# Substitutions in a minibinder against a PilZ protein

Target, the type IV pilus assembly protein PilZ from Archangiaceae: MSINAWLQEFRALHKRARQKQLSDEEKQLYLMAREQFARALTAAQGMTLRPGEMARQTFRVAQAMQIELSLNTGIVRAMTLDISKGGFSVVLTKAPGEKELVGYTLRMPDGMDPVIGRARVMASKKQIGNYRLSFAFEGMSEYDQDRLEMILFDAALSRIPA

Starting design, a 90-residue minibinder: QKPLIKQKLLEKAEKFLAKHFGPDDAEDILKKLKDMNDKEFELVAVILLAMAKNPDFLYNYDDDDDDDYDEILKELKQIFIEYLEEKKKE

Computed backbone of the complex, before any changes:
């Protein structure tokens, strides 16, 4: 099977997975293919790291998603700069404390329920007038991870030519 | 046939990684490539080509002064283009 045919089949499986139209057997095939794709995305990103960047265990997409953060200093609303199964980055005008654990509400598209949980500050980079922050999700359920991962694959697939 | 094409890519990738990465990072990346099957290699190549056409593809670059390492990305892209071209001939 050519790579183009494989991608066409994966796009079709993914669309049906989003619509909850896969049988249990088809779900297993889809999840295996999705994991193969995730490994390839992660490896490709690892080979394009900038100087001083660290390799990631999961791929990230540049996807703006609305997120509300409950910091010790109050509630802030932001848009993600990037997001992965393991975490996200945002720009804030106030830095949370080192390794602060924050509450979050991540707005999901298409009428999906939000993902709500806690995330820990992993990195803070001061910029002019603001901070770029990296957070790691903590304790996200498999259900929420799968929902998030489907959105991440929507974003990744939309950026690969058909 | 598959091992030969993959071996050629891995030799080029090893030289690239040794040139541009620290030894621990280079070893980690190379191990991941070696553990991939043929489909995963083809996916990496397609993804890298898409990244070359759209620099913001998977990597968020809000503050970019861009082209920090455009030449590094071009070299990497060329390695995987050659792999895909050889794959088509086989």
């Amino acid at each position: 099977m050519s790579i183009n045919a494989w991608l066409q089949e994966f796009r079709a499986l993914h669309k049906r997975a989003r619509q909850k139209q896969l049988s249990d057997e088809e779900k297993q095939l889809y999840l295996m293919a999705r994991e193969q794709f995730a490994r390839a995305l992660t490896a490709a990103q690892g080979m394009t790291l900038r100087p001083g960047e660290m390799a990631r265990q999961t791929f990230r997409v540049a996807q703006a998603m609305q997120i509300e953060l409950s910091l010790n200093t109050g509630i802030v609303r932001a848009m993600t700069l990037d997001i992965s199964k393991g975490g996200f980055s945002v720009v804030l005008t106030k830095a949370p404390g080192e390794k602060e654990l924050v509450g979050y509400t991540l707005r999901m598209p298409d009428g999906m329920d939000p993902v709500i949980g806690r995330a820990r500050v992993m990195a803070s980079k001061k910029q002019i007038g603001n901070y770029r922050l990296s957070f790691a999700f903590e304790g996200m359920s498999e259900y929420d991870q799968d929902r998030l991962e489907m959105i991440l694959f929507d974003a990744a697939l939309s950026r690969i030519p058909a | 046939q598959k091992p030969l094409i993959k071996q050629k890519l891995l030799e080029k990738a090893e030289k690239f990684l040794a040139k541009h990465f620290g030894p621990d990072d280079a070893e980690d990346i190379l191990k991941k490539l070696k553990d991939m099957n043929d489909k995963e290699f083809e996916l990496v190549a397609v993804i890298l080509l898409a990244m070359a056409k759209n620099p913001d593809f998977l990597y968020n670059y809000d503050d970019d002064d861009d082209d920090d390492y455009d030449e590094i990305l071009k070299e990497l892209k060329q390695i995987f283009i050659e792999y895909l071209e050889e794959k088509k001939k086989e």

The site was largely helical, comprising target I3, W6 and L7, the stretch from Q36 to R50, and R159 and I160. Binder helix 3 lay along it, while helices 2 and 4 flanked target M47. All structures and changes in binding described here came from computation, not measurement. Each mutant was compared with the parent sequence, the best design up to that point.

## Helix 3 and the following loop

E40Y was predicted to impair binding. Binder E40 had formed a salt bridge with target R39. Tyrosine lay against target Q36, R39 and A40 and hydrogen-bonded to the R39 backbone, which apparently did not compensate for the lost charge pair.

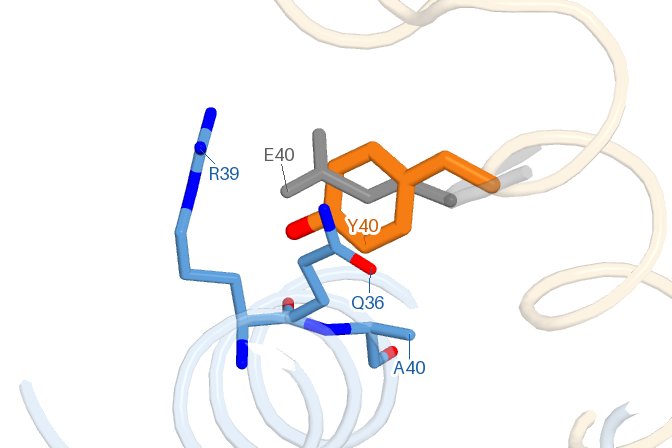
E40Y beside target Q36, R39 and A40, with the old side chain gray, the new one orange and target residues blue. Here and below, any dashes link polar atoms that lie close in one sampled model; the description keeps to bonds found in a majority of the models.

The E40L/Y59H mutant was expected to be a weaker binder. Leucine touched target R39 and A40 but could not form the salt bridge, a possible cause. In the loop, H59 rested on target R60, whereas tyrosine had only grazed target Q45 and A62.

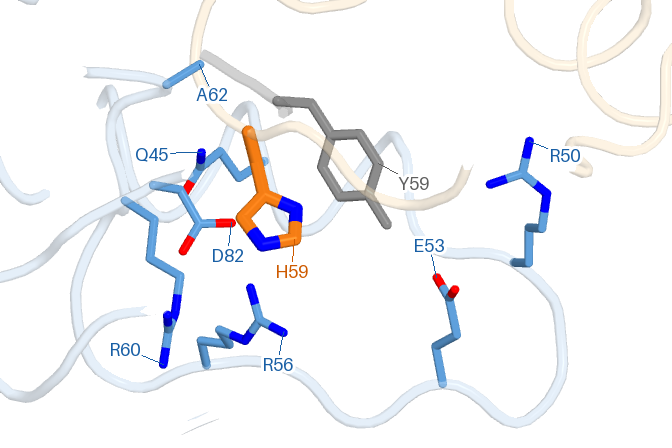
Y59H with nearby target residues, including Q45, R60 and A62.

With K39T and L58F, predicted binding was stronger, and the mutant became the parent sequence. Threonine kept the contact with target W6 but lost lysine's hydrogen bond to the target M1 backbone. Binder L58 had rested on target Q45, and the larger phenylalanine also covered target L41 and A44. This added nonpolar burial may have helped, although neither substitution was tested alone.

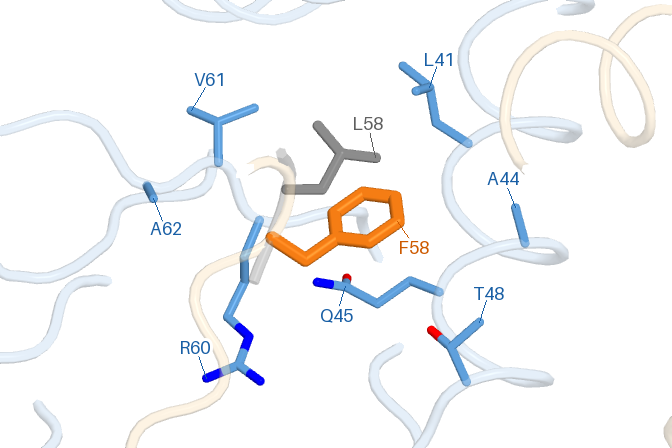
L58F among target residues including L41, A44 and Q45.

## The loop aromatics and the surroundings of target M47

The predicted effect of L33F with F57W was negative. Binder residue 33, in helix 2, still touched target M47, and tryptophan added target A156 to the loop's contacts with L41, R159 and I160. However, binder F21 and I29 lost M47, and F58 lost L41, suggesting that the extra bulk displaced neighbors.

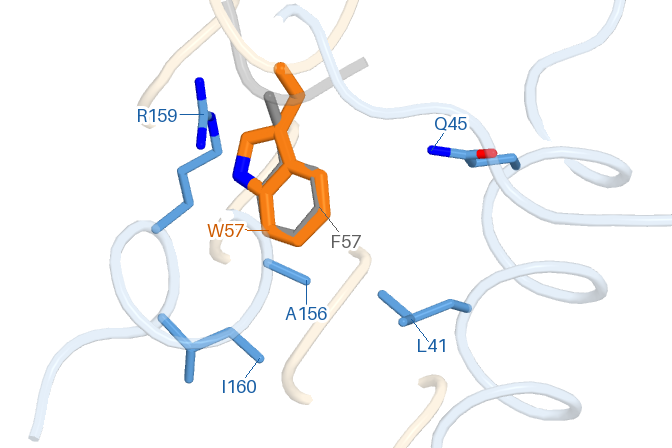
F57W near target L41, A156, R159 and I160.

L33V with F58L was predicted to bind more weakly. Valine hardly reached target M47, which binder F21 also lost. L58 gave up target A44, although its backbone hydrogen-bonded to target V61 and A62. Thinner packing at either position could have been responsible.

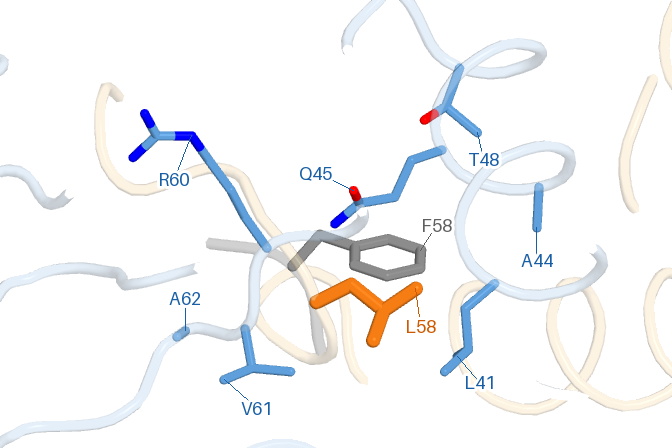
F58L with target residues including L41, A44, Q45, V61 and A62.

Predicted binding was weaker for F16D with M51L. In helix 1, binder F16 had skimmed target M47, whereas aspartate made no lasting contact. L51, in helix 3, touched target T48 as methionine had. Binder F21 and I29 left M47, and L73 left T48, perhaps because a charge near this nonpolar cluster loosened it.

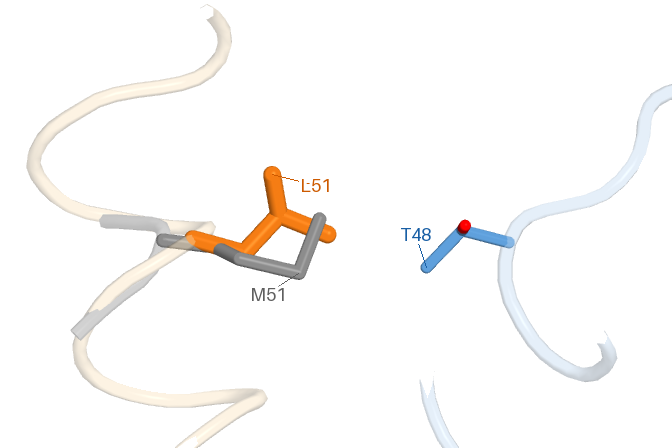
M51L beside target T48.

## Packing along target L41 to R50

F58H with Y69F was predicted to impair binding. Histidine did not maintain phenylalanine's contacts with target L41, A44 and Q45. In helix 4, F69 still lay on target T48 and R50 but lacked the hydroxyl that had hydrogen-bonded to the T48 backbone. This mutant alone could not separate the two losses.

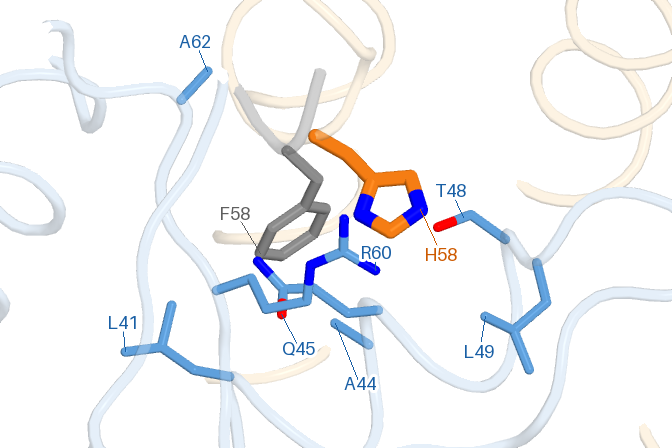
F58H near target residues including L41, A44 and Q45.

The L48Q/F80Y mutant was expected to be a far weaker binder. In helix 3, glutamine replaced leucine's nonpolar contact with target A44 by a hydrogen bond to its backbone. In helix 4, residue 80 remained on target M47. Both substitutions brought polar groups into nonpolar surroundings, where shedding water was probably costly.

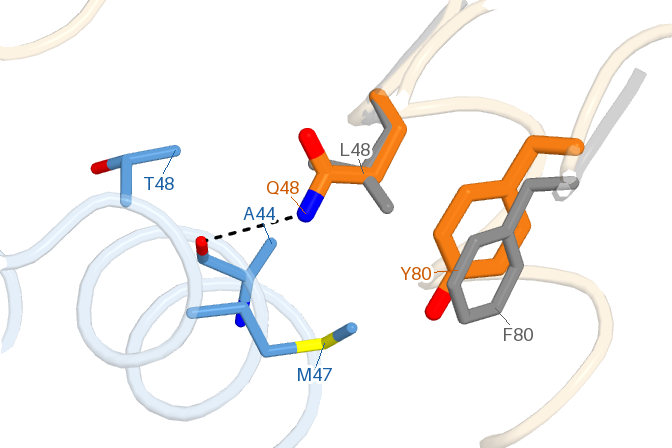
L48Q and F80Y with target A44, M47 and T48.

## Contacts toward the target's N-terminal helices

For E40D, the predicted effect was negative. Aspartate kept the salt bridge with target R39 and hydrogen-bonded to target Q36, in place of glutamate's packing there. Charge alone therefore seemed insufficient, and glutamate's longer reach may have mattered too.

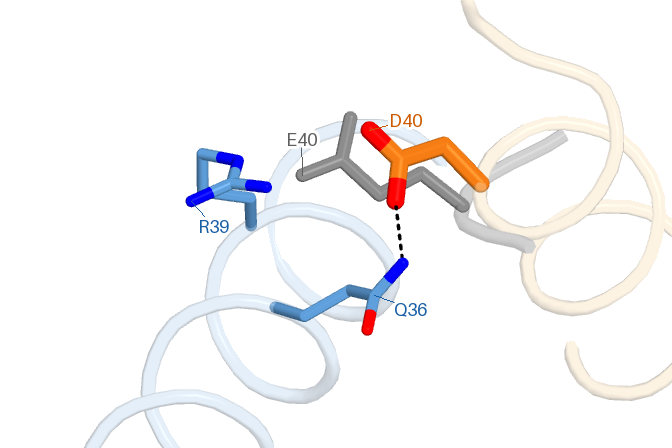
E40D beside target Q36 and R39.

I29T with V46K left predicted binding essentially unchanged, and the parent sequence was retained. In helix 2, threonine preserved isoleucine's contact with target M47. In helix 3, lysine traded valine's contact with target I3 for one with L7 and a hydrogen bond to N4, possibly an even exchange.

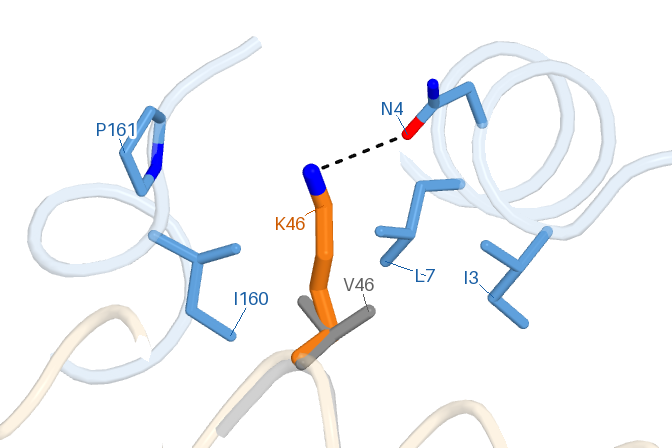
V46K near target residues including I3, N4 and L7.

## The M47 cluster and binder position 58

L33P with L76I was predicted to bind more weakly. Proline still touched target M47, but it cannot donate a backbone hydrogen bond and may have distorted helix 2. In helix 4, the β-branched isoleucine lost leucine's contact with M47, and binder F21 shifted from M47 to target P51.

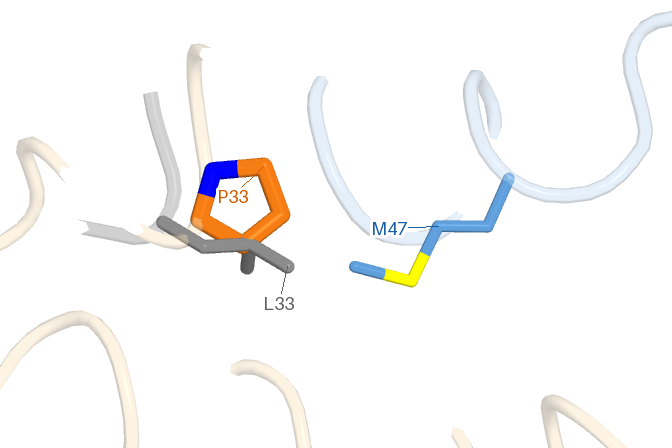
L33P beside target M47.

F58H alone had little effect on predicted binding and was not kept. Histidine again lost target L41, A44 and Q45, but new contacts may have compensated, including a salt bridge between binder D62 and target K125. Phenylalanine thus appeared replaceable, pointing to Y69F as the likelier liability in the earlier pair.

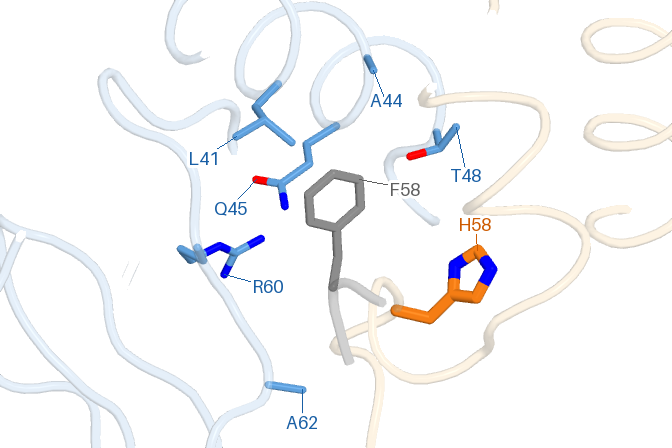
F58H with target residues including L41, A44 and Q45.

On its own, F80Y was expected to give a weaker binder. Tyrosine did not hold phenylalanine's contact with target M47, and binder I29 lost it too, suggesting that the hydroxyl fitted poorly. The predicted penalty was smaller than for L48Q/F80Y, implying that L48Q had added to it.

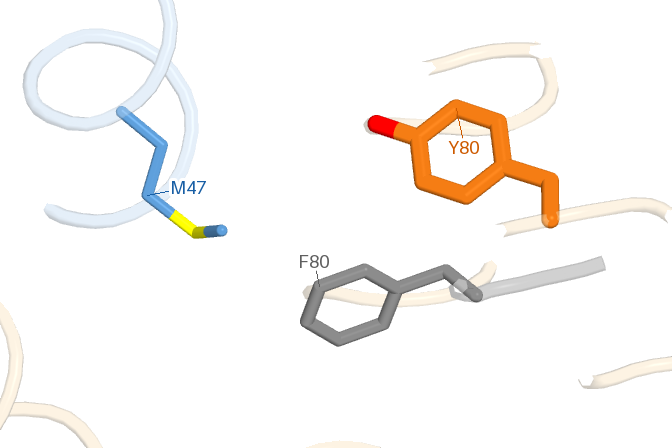
F80Y near target M47.

The predicted effect of F58L with Y69F was negative. Leucine kept target Q45 but lost L41 and A44, while F69 again lacked the hydrogen bond to the target T48 backbone. This fitted a role for the tyrosine hydroxyl, although Y69F was never tested alone.

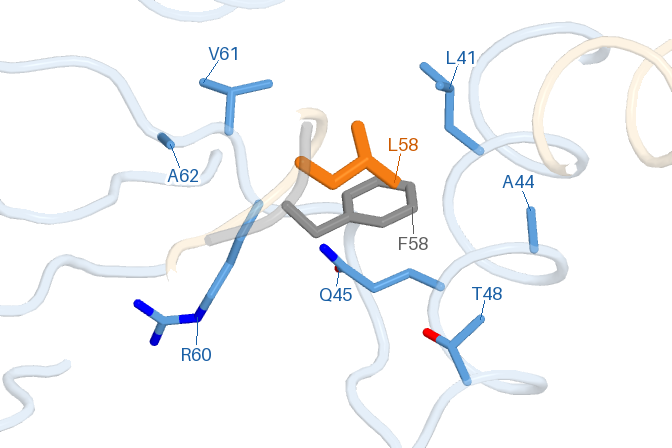
F58L among target residues including L41, A44 and Q45.

## Helix 2 and the loop at target R159

K32L was predicted to improve binding and was carried into the parent sequence. The lysine in helix 2 had made no persistent target contact, whereas leucine settled on target A43, and binder F21 gained target G46. Leucine probably extended the nonpolar interface over these small, exposed residues.

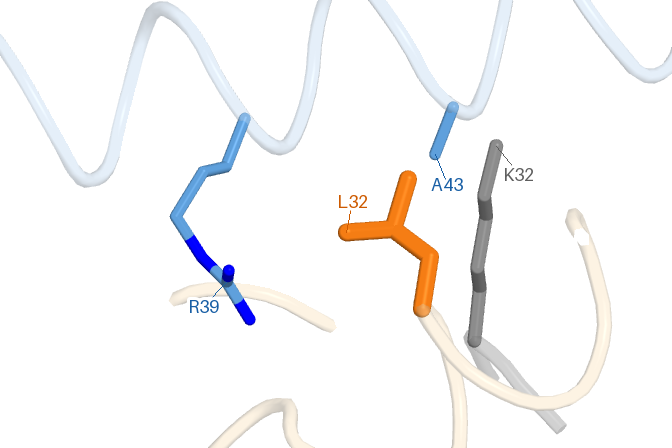
K32L beside target R39 and A43.

Predicted binding was weaker with F57L. The phenylalanine had spanned target L41, A156, R159 and I160, with a backbone hydrogen bond to target A62. Leucine kept only R159, now with a backbone hydrogen bond to it, and was probably too small for this hollow. Tryptophan had not helped in its paired test either.

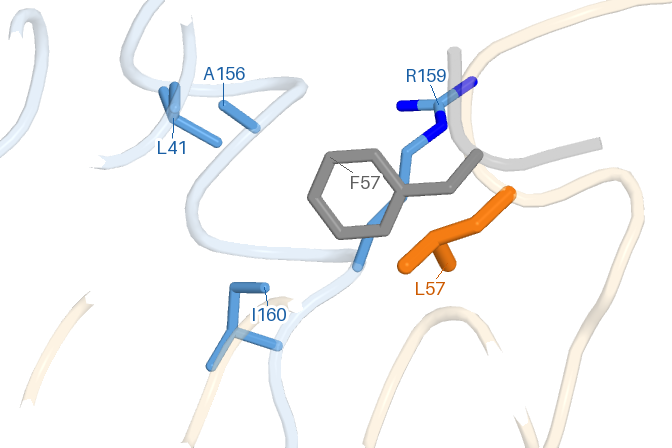
F57L with target L41, A156, R159 and I160.

The I29T/L48V mutant was predicted to bind more tightly and became the parent sequence. Threonine touched target A43 and G46, where isoleucine had touched G46 and M47. Valine, like the leucine before it, only brushed target A44. Binder F16 and L17 moved onto M47, so the smaller side chains may have let helix 1 approach, though neither substitution could be credited individually.

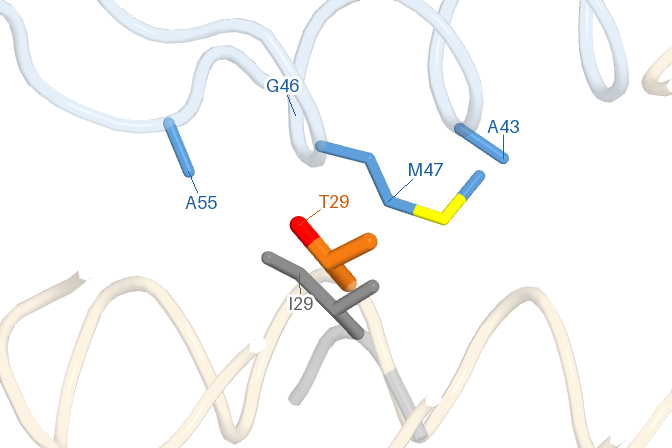
I29T near target A43, G46, M47 and A55.

## The complete interface

The best design carried I29T, K32L, K39T, L48V and L58F. It had a confidently modelled interface and was expected to be a far stronger binder than the starting design.

Final sequence: QKPLIKQKLLEKAEKFLAKHFGPDDAEDTLKLLKDMNDTEFELVAVIVLAMAKNPDFFYNYDDDDDDDYDEILKELKQIFIEYLEEKKKE

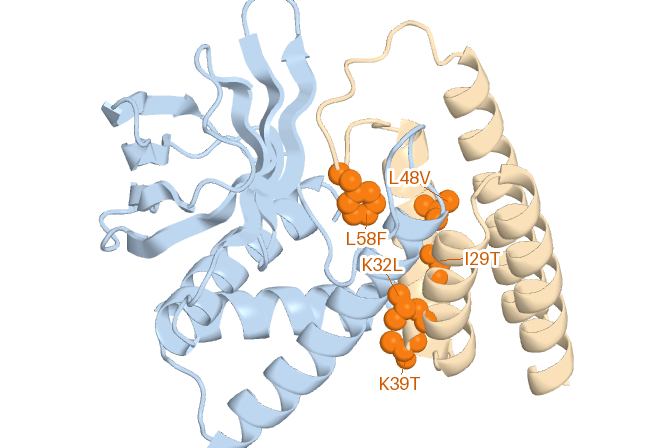
The final complex, with the target pale blue, the binder pale orange and side chains that differ from the start as orange spheres.

## What the predictions favored

The predictions favored a nonpolar enclosure for target M47, supplied by binder F16, L17, F21, L33, L76 and F80, with L32 covering target A43. Binder L43, V44 and I47, which were never varied, lay along the target's hydrophobic surface around L7, F37, A40 and L41. Phenylalanine suited binder position 57, against target L41, R159 and I160. Position 58 accommodated phenylalanine or histidine, and position 29 tolerated threonine.

Among polar contacts, the predictions favored glutamate at binder position 40, opposite target R39, and probably tyrosine at position 69, bonded to the target T48 backbone. They argued against shortening or neutralizing E40, shrinking F57 and adding a hydroxyl to F80. Less certainly, because the evidence came from paired substitutions, they disfavored polar side chains at binder positions 16 and 48 and replacement of L33.